# Designing a minibinder against a Corynebacterium thioesterase domain-containing protein

The target is a thioesterase domain-containing protein from Corynebacterium.

Target sequence: MEIINWYRKASERDLSADELDVLNGQKVGLAGHLGIEFSALGPESAAARLEVGREHLQPAGLVNGGVFASIGETVASVAGIVRAGGVAVVGVNNDTNFIRSVRSGVIEATAEPIQLGRRTQLWRVDMRNEDRLAAQTILRTMVVG

Starting binder sequence: MDEFERLREEIKEEVRELIRAVVSDPDRRRELYDDLIEDIDDVVDFYRRRAASGYDRERALAAIQRFRQDLRAALAALAS

The predicted pose of the binder on its target:
Amino acid sequence: MEIINWYRKASERDLSADELDVLNGQKVGLAGHLGIEFSALGPESAAARLEVGREHLQPAGLVNGGVFASIGETVASVAGIVRAGGVAVVGVNNDTNFIRSVRSGVIEATAEPIQLGRRTQLWRVDMRNEDRLAAQTILRTMVVG
Amino acid sequence: MDEFERLREEIKEEVRELIRAVVSDPDRRRELYDDLIEDIDDVVDFYRRRAASGYDRERALAAIQRFRQDLRAALAALAS
């Protein structure tokens, strides 16, 4: 199933655990390469996690800031697609703040809408490690279809 | 002259010009413009209400200016 059809299905109802396993198993694009996996996806929920590995670390052994920005971009963009009924969106501005260093474990991300218009969307993604806020993305997207 | 209303009209005019530069089909121009006009009104109204309920008028205006710049970037990206 094409990934967009998963997002369209998610616009109608929460995806089941089995459906998320299939979606995450597709390993599409940068998100797939980084190992970003959705833990919830539905009309009012978008959450993901990343298990930190060596490939995510900058030379000093901390998760690279770009990884946080990539998680934020992915989760908010997919949340935006889902809220638009499975219609494509593009990122316009990604503003990611790095709050606490992460070396290992799991990064858990959740997206919340700030403002949803006809075309323009503003999202907040909170990224936590060991139940502490590590980063926050504010992403503006635009519905293109 | 109310600064929120001035920004609202400026943004609408800029968007109309950008859409004309990027989208050639008149029906698609109108559809996109109608959608974005609604979004512009919603954003300006949101920050006007926040400014009216608090002190931070400058932050509200700055947020509208950030939206304006992001919208320009989004429309310019459609051209490429």

All structures and binding effects here are model predictions, and experiments might show something different.

## Candidate 1

Q: What does D39E, in binder helix 2, do?

A: Predicted affinity falls sharply. D39 nestles against target G117 and R118, hydrogen-bonding to the backbone of R118, R119 and T120 and to the T120 side chain. Glutamate keeps the charge, yet no reliable pose emerges, so its extra carbon probably misplaces the carboxylate. The starting design remains the running best.

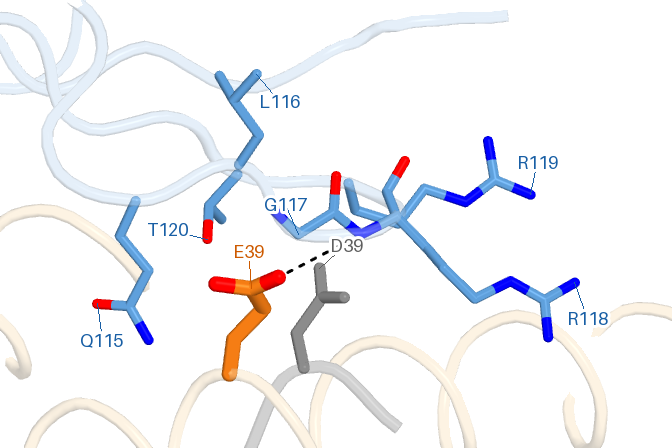
D39E beside target G117 to T120, with the old side chain gray, the new one orange and target residues blue. These views use one predicted model apiece and draw its polar contacts as dashes; the text follows the consensus of the predictions, so the two can differ.

## Candidate 2

Q: How does the binder fare with D35E, F67M, D70E and L71F?

A: It is expected to be a much weaker binder and is dropped. Beforehand, D35 and D70 form salt bridges with target R119 and R140, while F67 lies against target T120 and R140. The mutant's placement is uncertain, and no single mutation can be blamed.

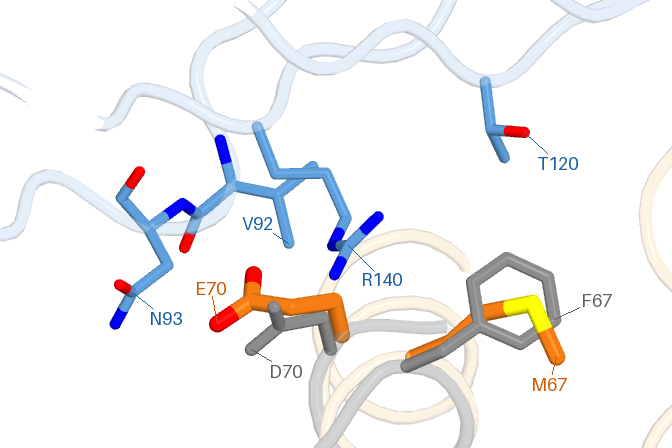
D70E and F67M, overlaid on the earlier pose, near target V92, N93, T120 and R140.

## Candidate 3

Q: What follows from A73T and A74G in helix 3?

A: Predicted affinity rises, making this the running best. T73 reaches target V92, which A73 did not steadily touch. G74 gives up most of alanine's contact with target V92 and M142, while binder L78 gains target V144. Trading bulk between neighbours may seat the helix better.

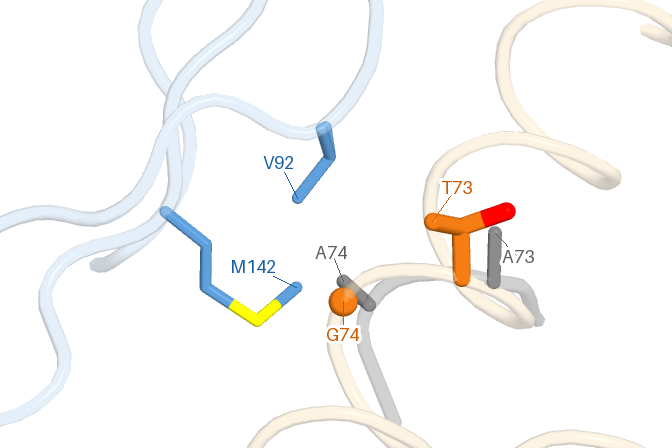
A74G and A73T beside target V92 and M142.

## Candidate 4

Q: What happens with D35K, L36Y, G74A and L78Y?

A: The modelled interaction gets far weaker, so none is kept. No dependable pose remains. Lysine at 35 would put a positive charge by target R118 and R119, and the tyrosines may crowd the spots where leucines met target R119 and V144.

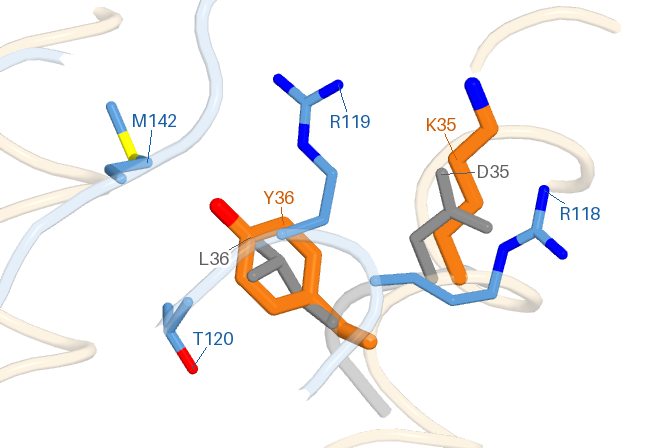
D35K and L36Y near target R118, R119, T120 and M142.

## Candidate 5

Q: What about E9R and E31R, together with T73A and G74A?

A: Predicted affinity decreases, and the running best stands. A74 regains target V92, but position 73 loses it. Binder L78 leaves target V144, while binder F46 gains target Q115. This fits a benefit from the T73/G74 pair, though the arginines, which make no steady contact, could also matter.

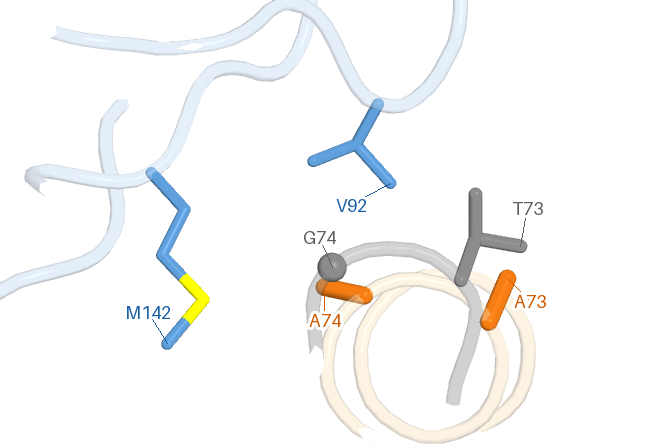
G74A and T73A beside target V92 and M142.

## Candidate 6

Q: How do L36E, D42T, R66M and D70E affect binding?

A: The set is predicted to be very harmful and is discarded. The binder adopts a different pose, with T42 against target Q115 and M66 against target N93. Those gains apparently cannot offset the losses: E36 lacks leucine's contact with target R119, and E70 keeps target V92 but loses the R140 salt bridge.

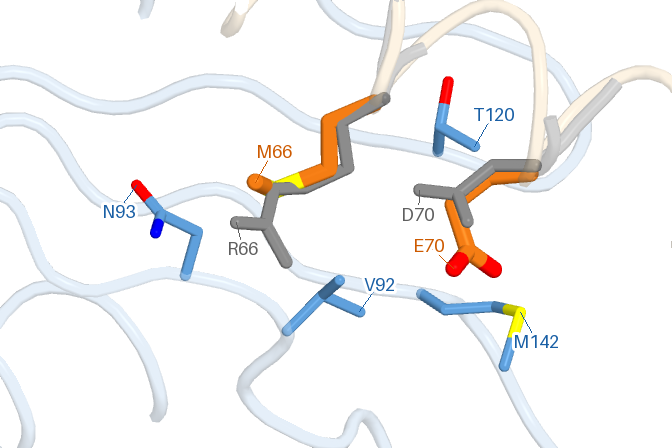
D70E and R66M near target V92, N93, T120 and M142, with the old binder overlaid on the new pose.

## Candidate 7

Q: What comes of D35W, D39S, V43S and L78F?

A: Predicted affinity drops steeply, and the running best is unchanged. The model cannot place this binder with confidence. Removing both aspartates that hold the target's R118–T120 stretch is a plausible cause, since tryptophan has no charge and serine has less reach.

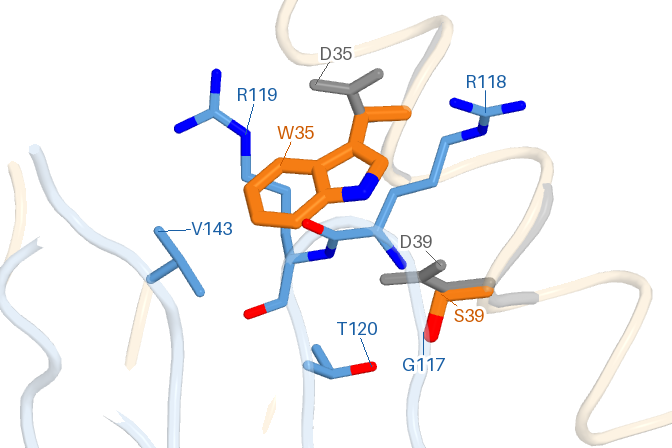
D39S and D35W, overlaid on the earlier pose, near target G117 to T120.

## Candidate 8

Q: What is the effect of R28L, A63D, A76R and L78M?

A: This is expected to be a stronger binder and becomes the running best. D63 brings a negative charge to the edge of target R140. M78 only brushes target M142, where leucine rested on V144, and positions 28 and 76 make no steady contact. These small shifts do not clearly explain the gain.

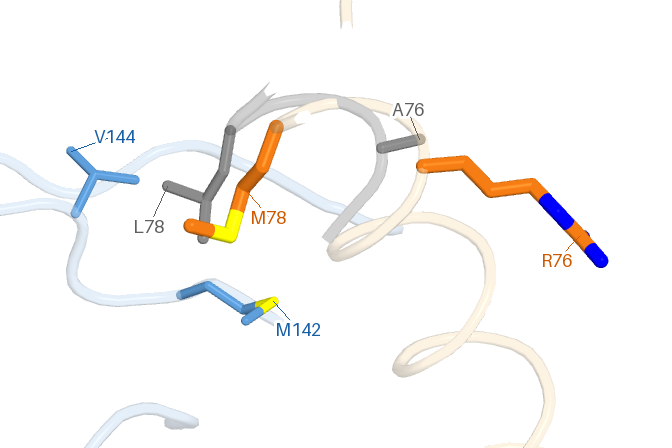
L78M and A76R near target M142 and V144.

## Candidate 9

Q: What do D63Q, F67V, D70E and M78R do together?

A: The modelled interaction gets much weaker, and they are set aside. No trustworthy pose is found. Three mutations alter the surroundings of target R140, removing a charge, removing a ring and lengthening its salt-bridge partner. Any of these might contribute, as might arginine near hydrophobic target M142.

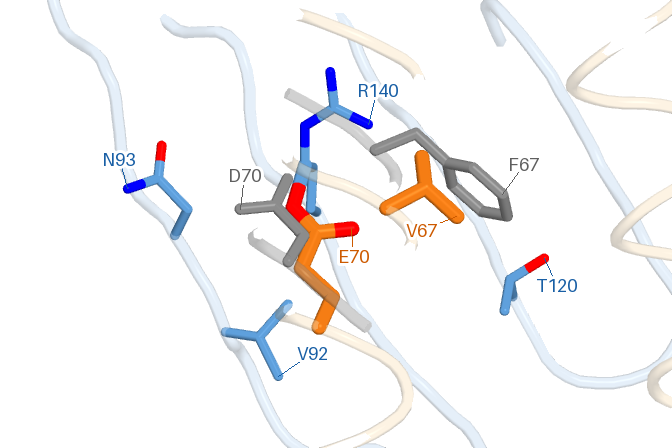
D70E and F67V near target V92, N93, T120 and R140.

## Candidate 10

Q: How does R66Q alone, in helix 3, fare?

A: Predicted affinity increases, and Q66 joins the running best. Arginine formed a salt bridge with target D95, whereas glutamine merely grazes target N93. The contacts do not explain the gain, though shedding a positive charge may suit an arginine-rich site.

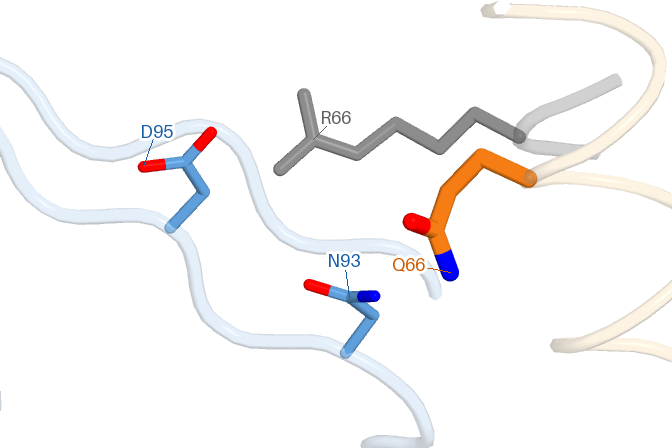
R66Q beside target N93 and D95.

## Candidate 11

Q: What results from D35I, D39N, V43D and R50A?

A: This is expected to be a far weaker binder and is not carried forward. Its position on the target is unresolved. D35 had bridged to both target R118 and R119, which isoleucine cannot do. Asparagine matches D39 in size but is neutral and swaps a hydrogen-bond acceptor for a donor, probably a poor match for backbone NH groups.

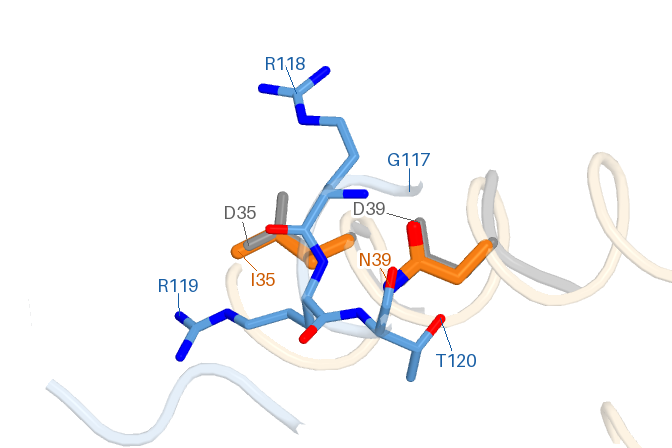
D39N and D35I, overlaid on the earlier pose, near target G117 to T120.

## Candidate 12

Q: What does F67I do by itself?

A: Predicted affinity falls a long way, so F67 stays. Phenylalanine covers target T120 and R140, while isoleucine only skims R140, and binder F46 also loses target Q115. Hydrophobicity alone seems insufficient here, and the ring's reach and flat face probably matter.

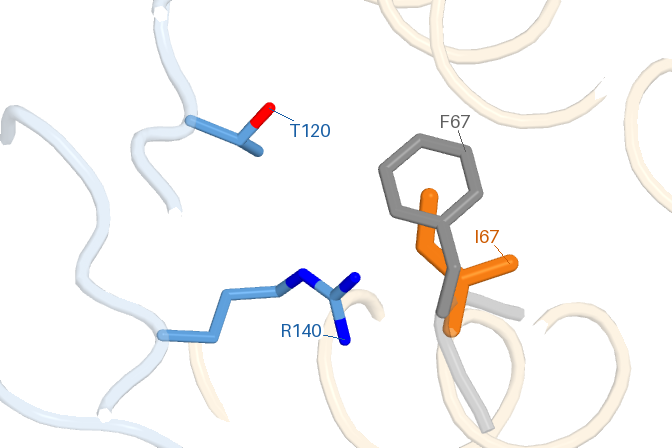
F67I beside target T120 and R140.

## Candidate 13

Q: What happens with E13A, E14D, E38Q and A77V?

A: The modelled interaction gets stronger, and all four enter the running best. V77 reaches target V90, which alanine did not, and binder M78 settles against target M142. Q38 still lies along target R118 but loses the salt bridge. Positions 13 and 14 make no steady contact. Added hydrophobic contact may explain the gain, but no mutation is isolated.

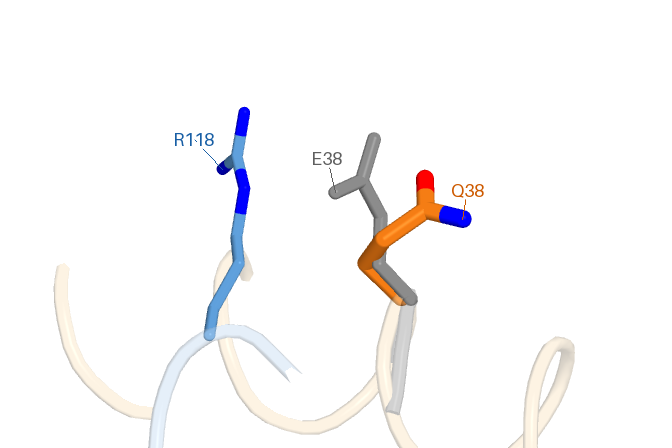
E38Q beside target R118.

## Candidate 14

Q: What is the effect of D35Y in helix 2?

A: It is predicted to be harmful, so D35 is retained. Tyrosine still touches target R118 and R119 but forms neither salt bridge, and binder E31 loses its own bridge to R119. Contact alone apparently does not replace charge pairing here.

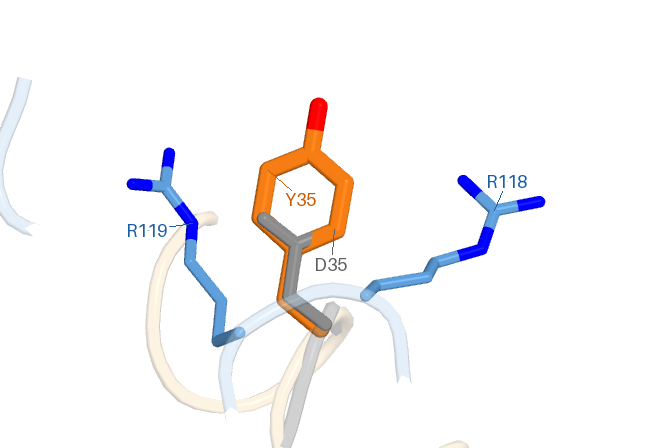
D35Y beside target R118 and R119.

## Candidate 15

Q: How does the binder do with L32A, D35A, L36Q and Y47G?

A: Predicted affinity decreases greatly, and the running best holds. No convincing pose appears. Binder L32, D35 and L36 all contacted target R119, with L36 also reaching M142, so this patch likely loses both nonpolar cover and charge pairing. Glycine may also loosen helix 2.

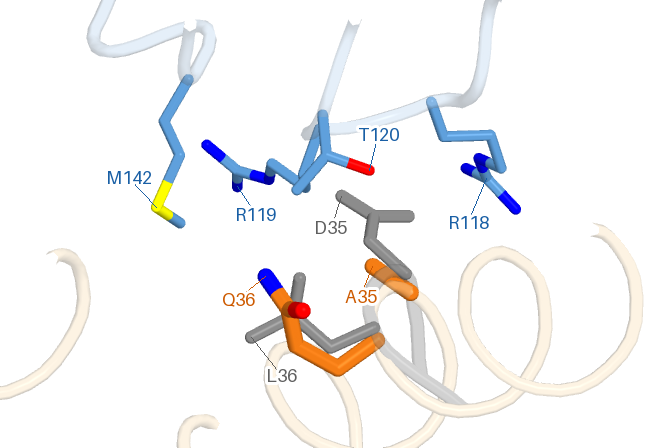
L36Q and D35A near target R118, R119, T120 and M142.

## Candidate 16

Q: What does S24A, in a binder loop, change?

A: It is predicted to be harmless, leaving affinity about the same, and is not adopted. Neither serine nor alanine steadily touches the target, which probably explains the indifference.

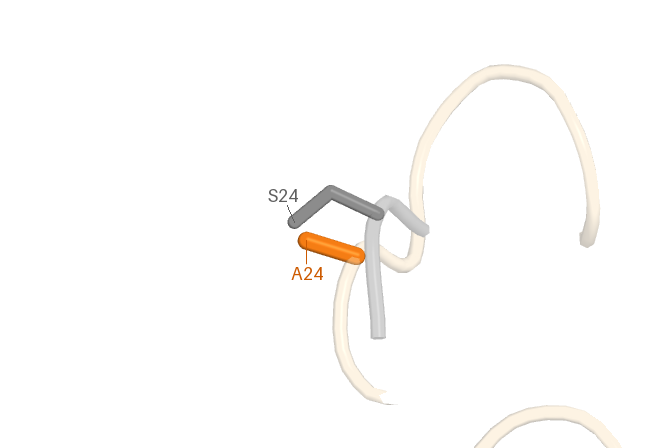
S24A, with no target residue close enough to be drawn.

## Candidate 17

Q: What follows from Q38E, V43P, L71F and M78Y?

A: The modelled interaction gets far weaker, and none is retained. The binder has no assured placement. E38 was tolerated earlier, so likelier causes are proline disrupting helix 2, or rings crowding the places where L71 grazed target T120 and M142 and where M78 met target M142 and V144.

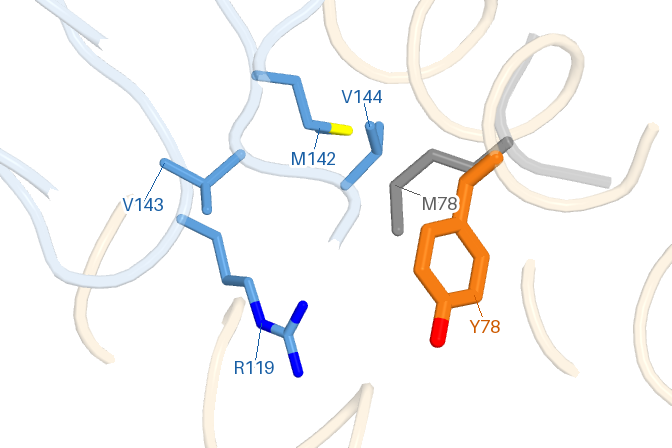
M78Y near target R119, M142, V143 and V144.

## Candidate 18

Q: What about D42L, Y47V, D70V and M78Y?

A: Predicted affinity falls heavily, leaving the running best in place. The pose becomes uncertain. D70 had touched target V92, hydrogen-bonded to N93 and paired with R140. Valine can make neither polar interaction, though the other mutations may share responsibility.

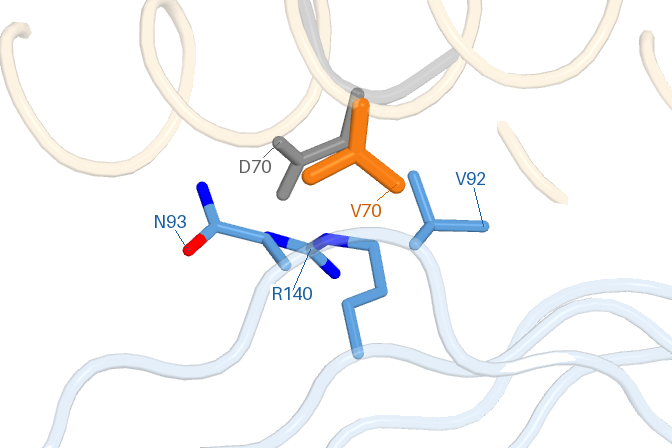
D70V, overlaid on the earlier pose, near target V92, N93 and R140.

## Candidate 19

Q: How do D35E, V43F, D70E and L71N fare?

A: This is expected to be a much weaker binder and is dropped. No credible pose is obtained, although both acidic positions keep their charge. Longer side chains may misalign the salt bridges to target R118, R119 and R140. Bulk near target Q115 or polarity near M142 could also hurt.

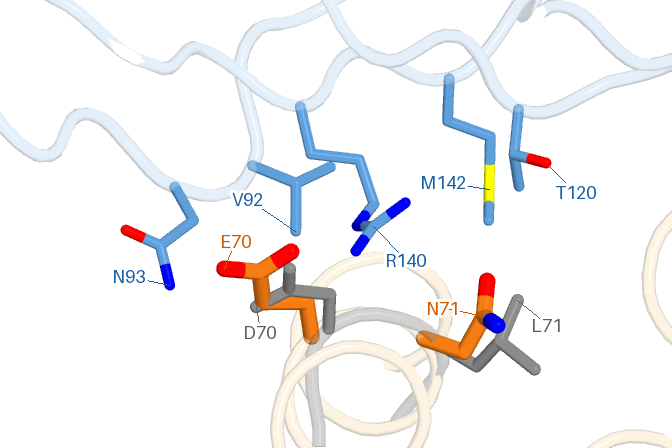
D70E and L71N, overlaid on the earlier pose, near target V92, N93, T120, R140 and M142.

## What this target wants

The overall best is candidate 13, which carries the mutations of candidates 3, 8 and 10 as well as its own. It has a confidently modelled interface and is expected to be a much stronger binder than the starting design.

Final binder sequence: MDEFERLREEIKADVRELIRAVVSDPDLRRELYDDLIQDIDDVVDFYRRRAASGYDRERALADIQQFRQDLRTGLRVMAS

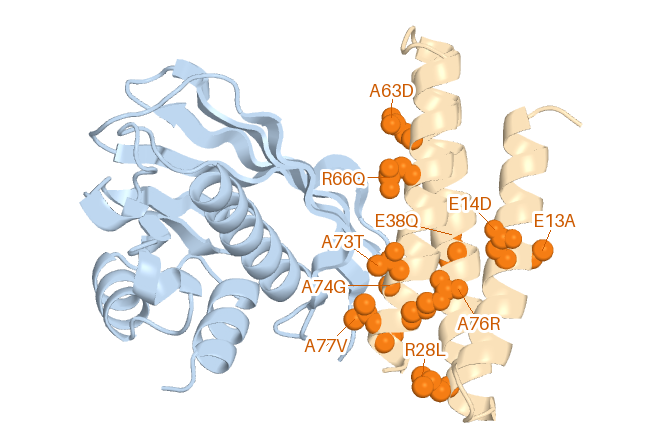
The final complex, with the target pale blue, the binder pale orange and side chains that differ from the start as orange spheres.

On binder helix 2, the predictions favor short acidic side chains facing the target's G117–T120 stretch: D39 for hydrogen bonds and D35 for salt bridges, supported by E31. Binder L32 and L36 cover target R119, F46 meets target I114 and Q115, and position 38 tolerates neutral glutamine.

On helix 3, they favor aromatic F67 against target T120 and R140, and glutamine over arginine at 66. Binder T73, V77 and M78 suit the hydrophobic target residues V92, V90, M142 and V144, with little bulk at 74, while D70 links target N93 and R140. Support for these last five positions comes only from combined mutations.

The predictions most directly argue against lengthening D39, replacing D35 with tyrosine and exchanging the F67 ring for isoleucine. Less certainly, they disfavor glutamate or valine at 70, replacing L36, proline within helix 2, and aromatic rings at 71 or 78.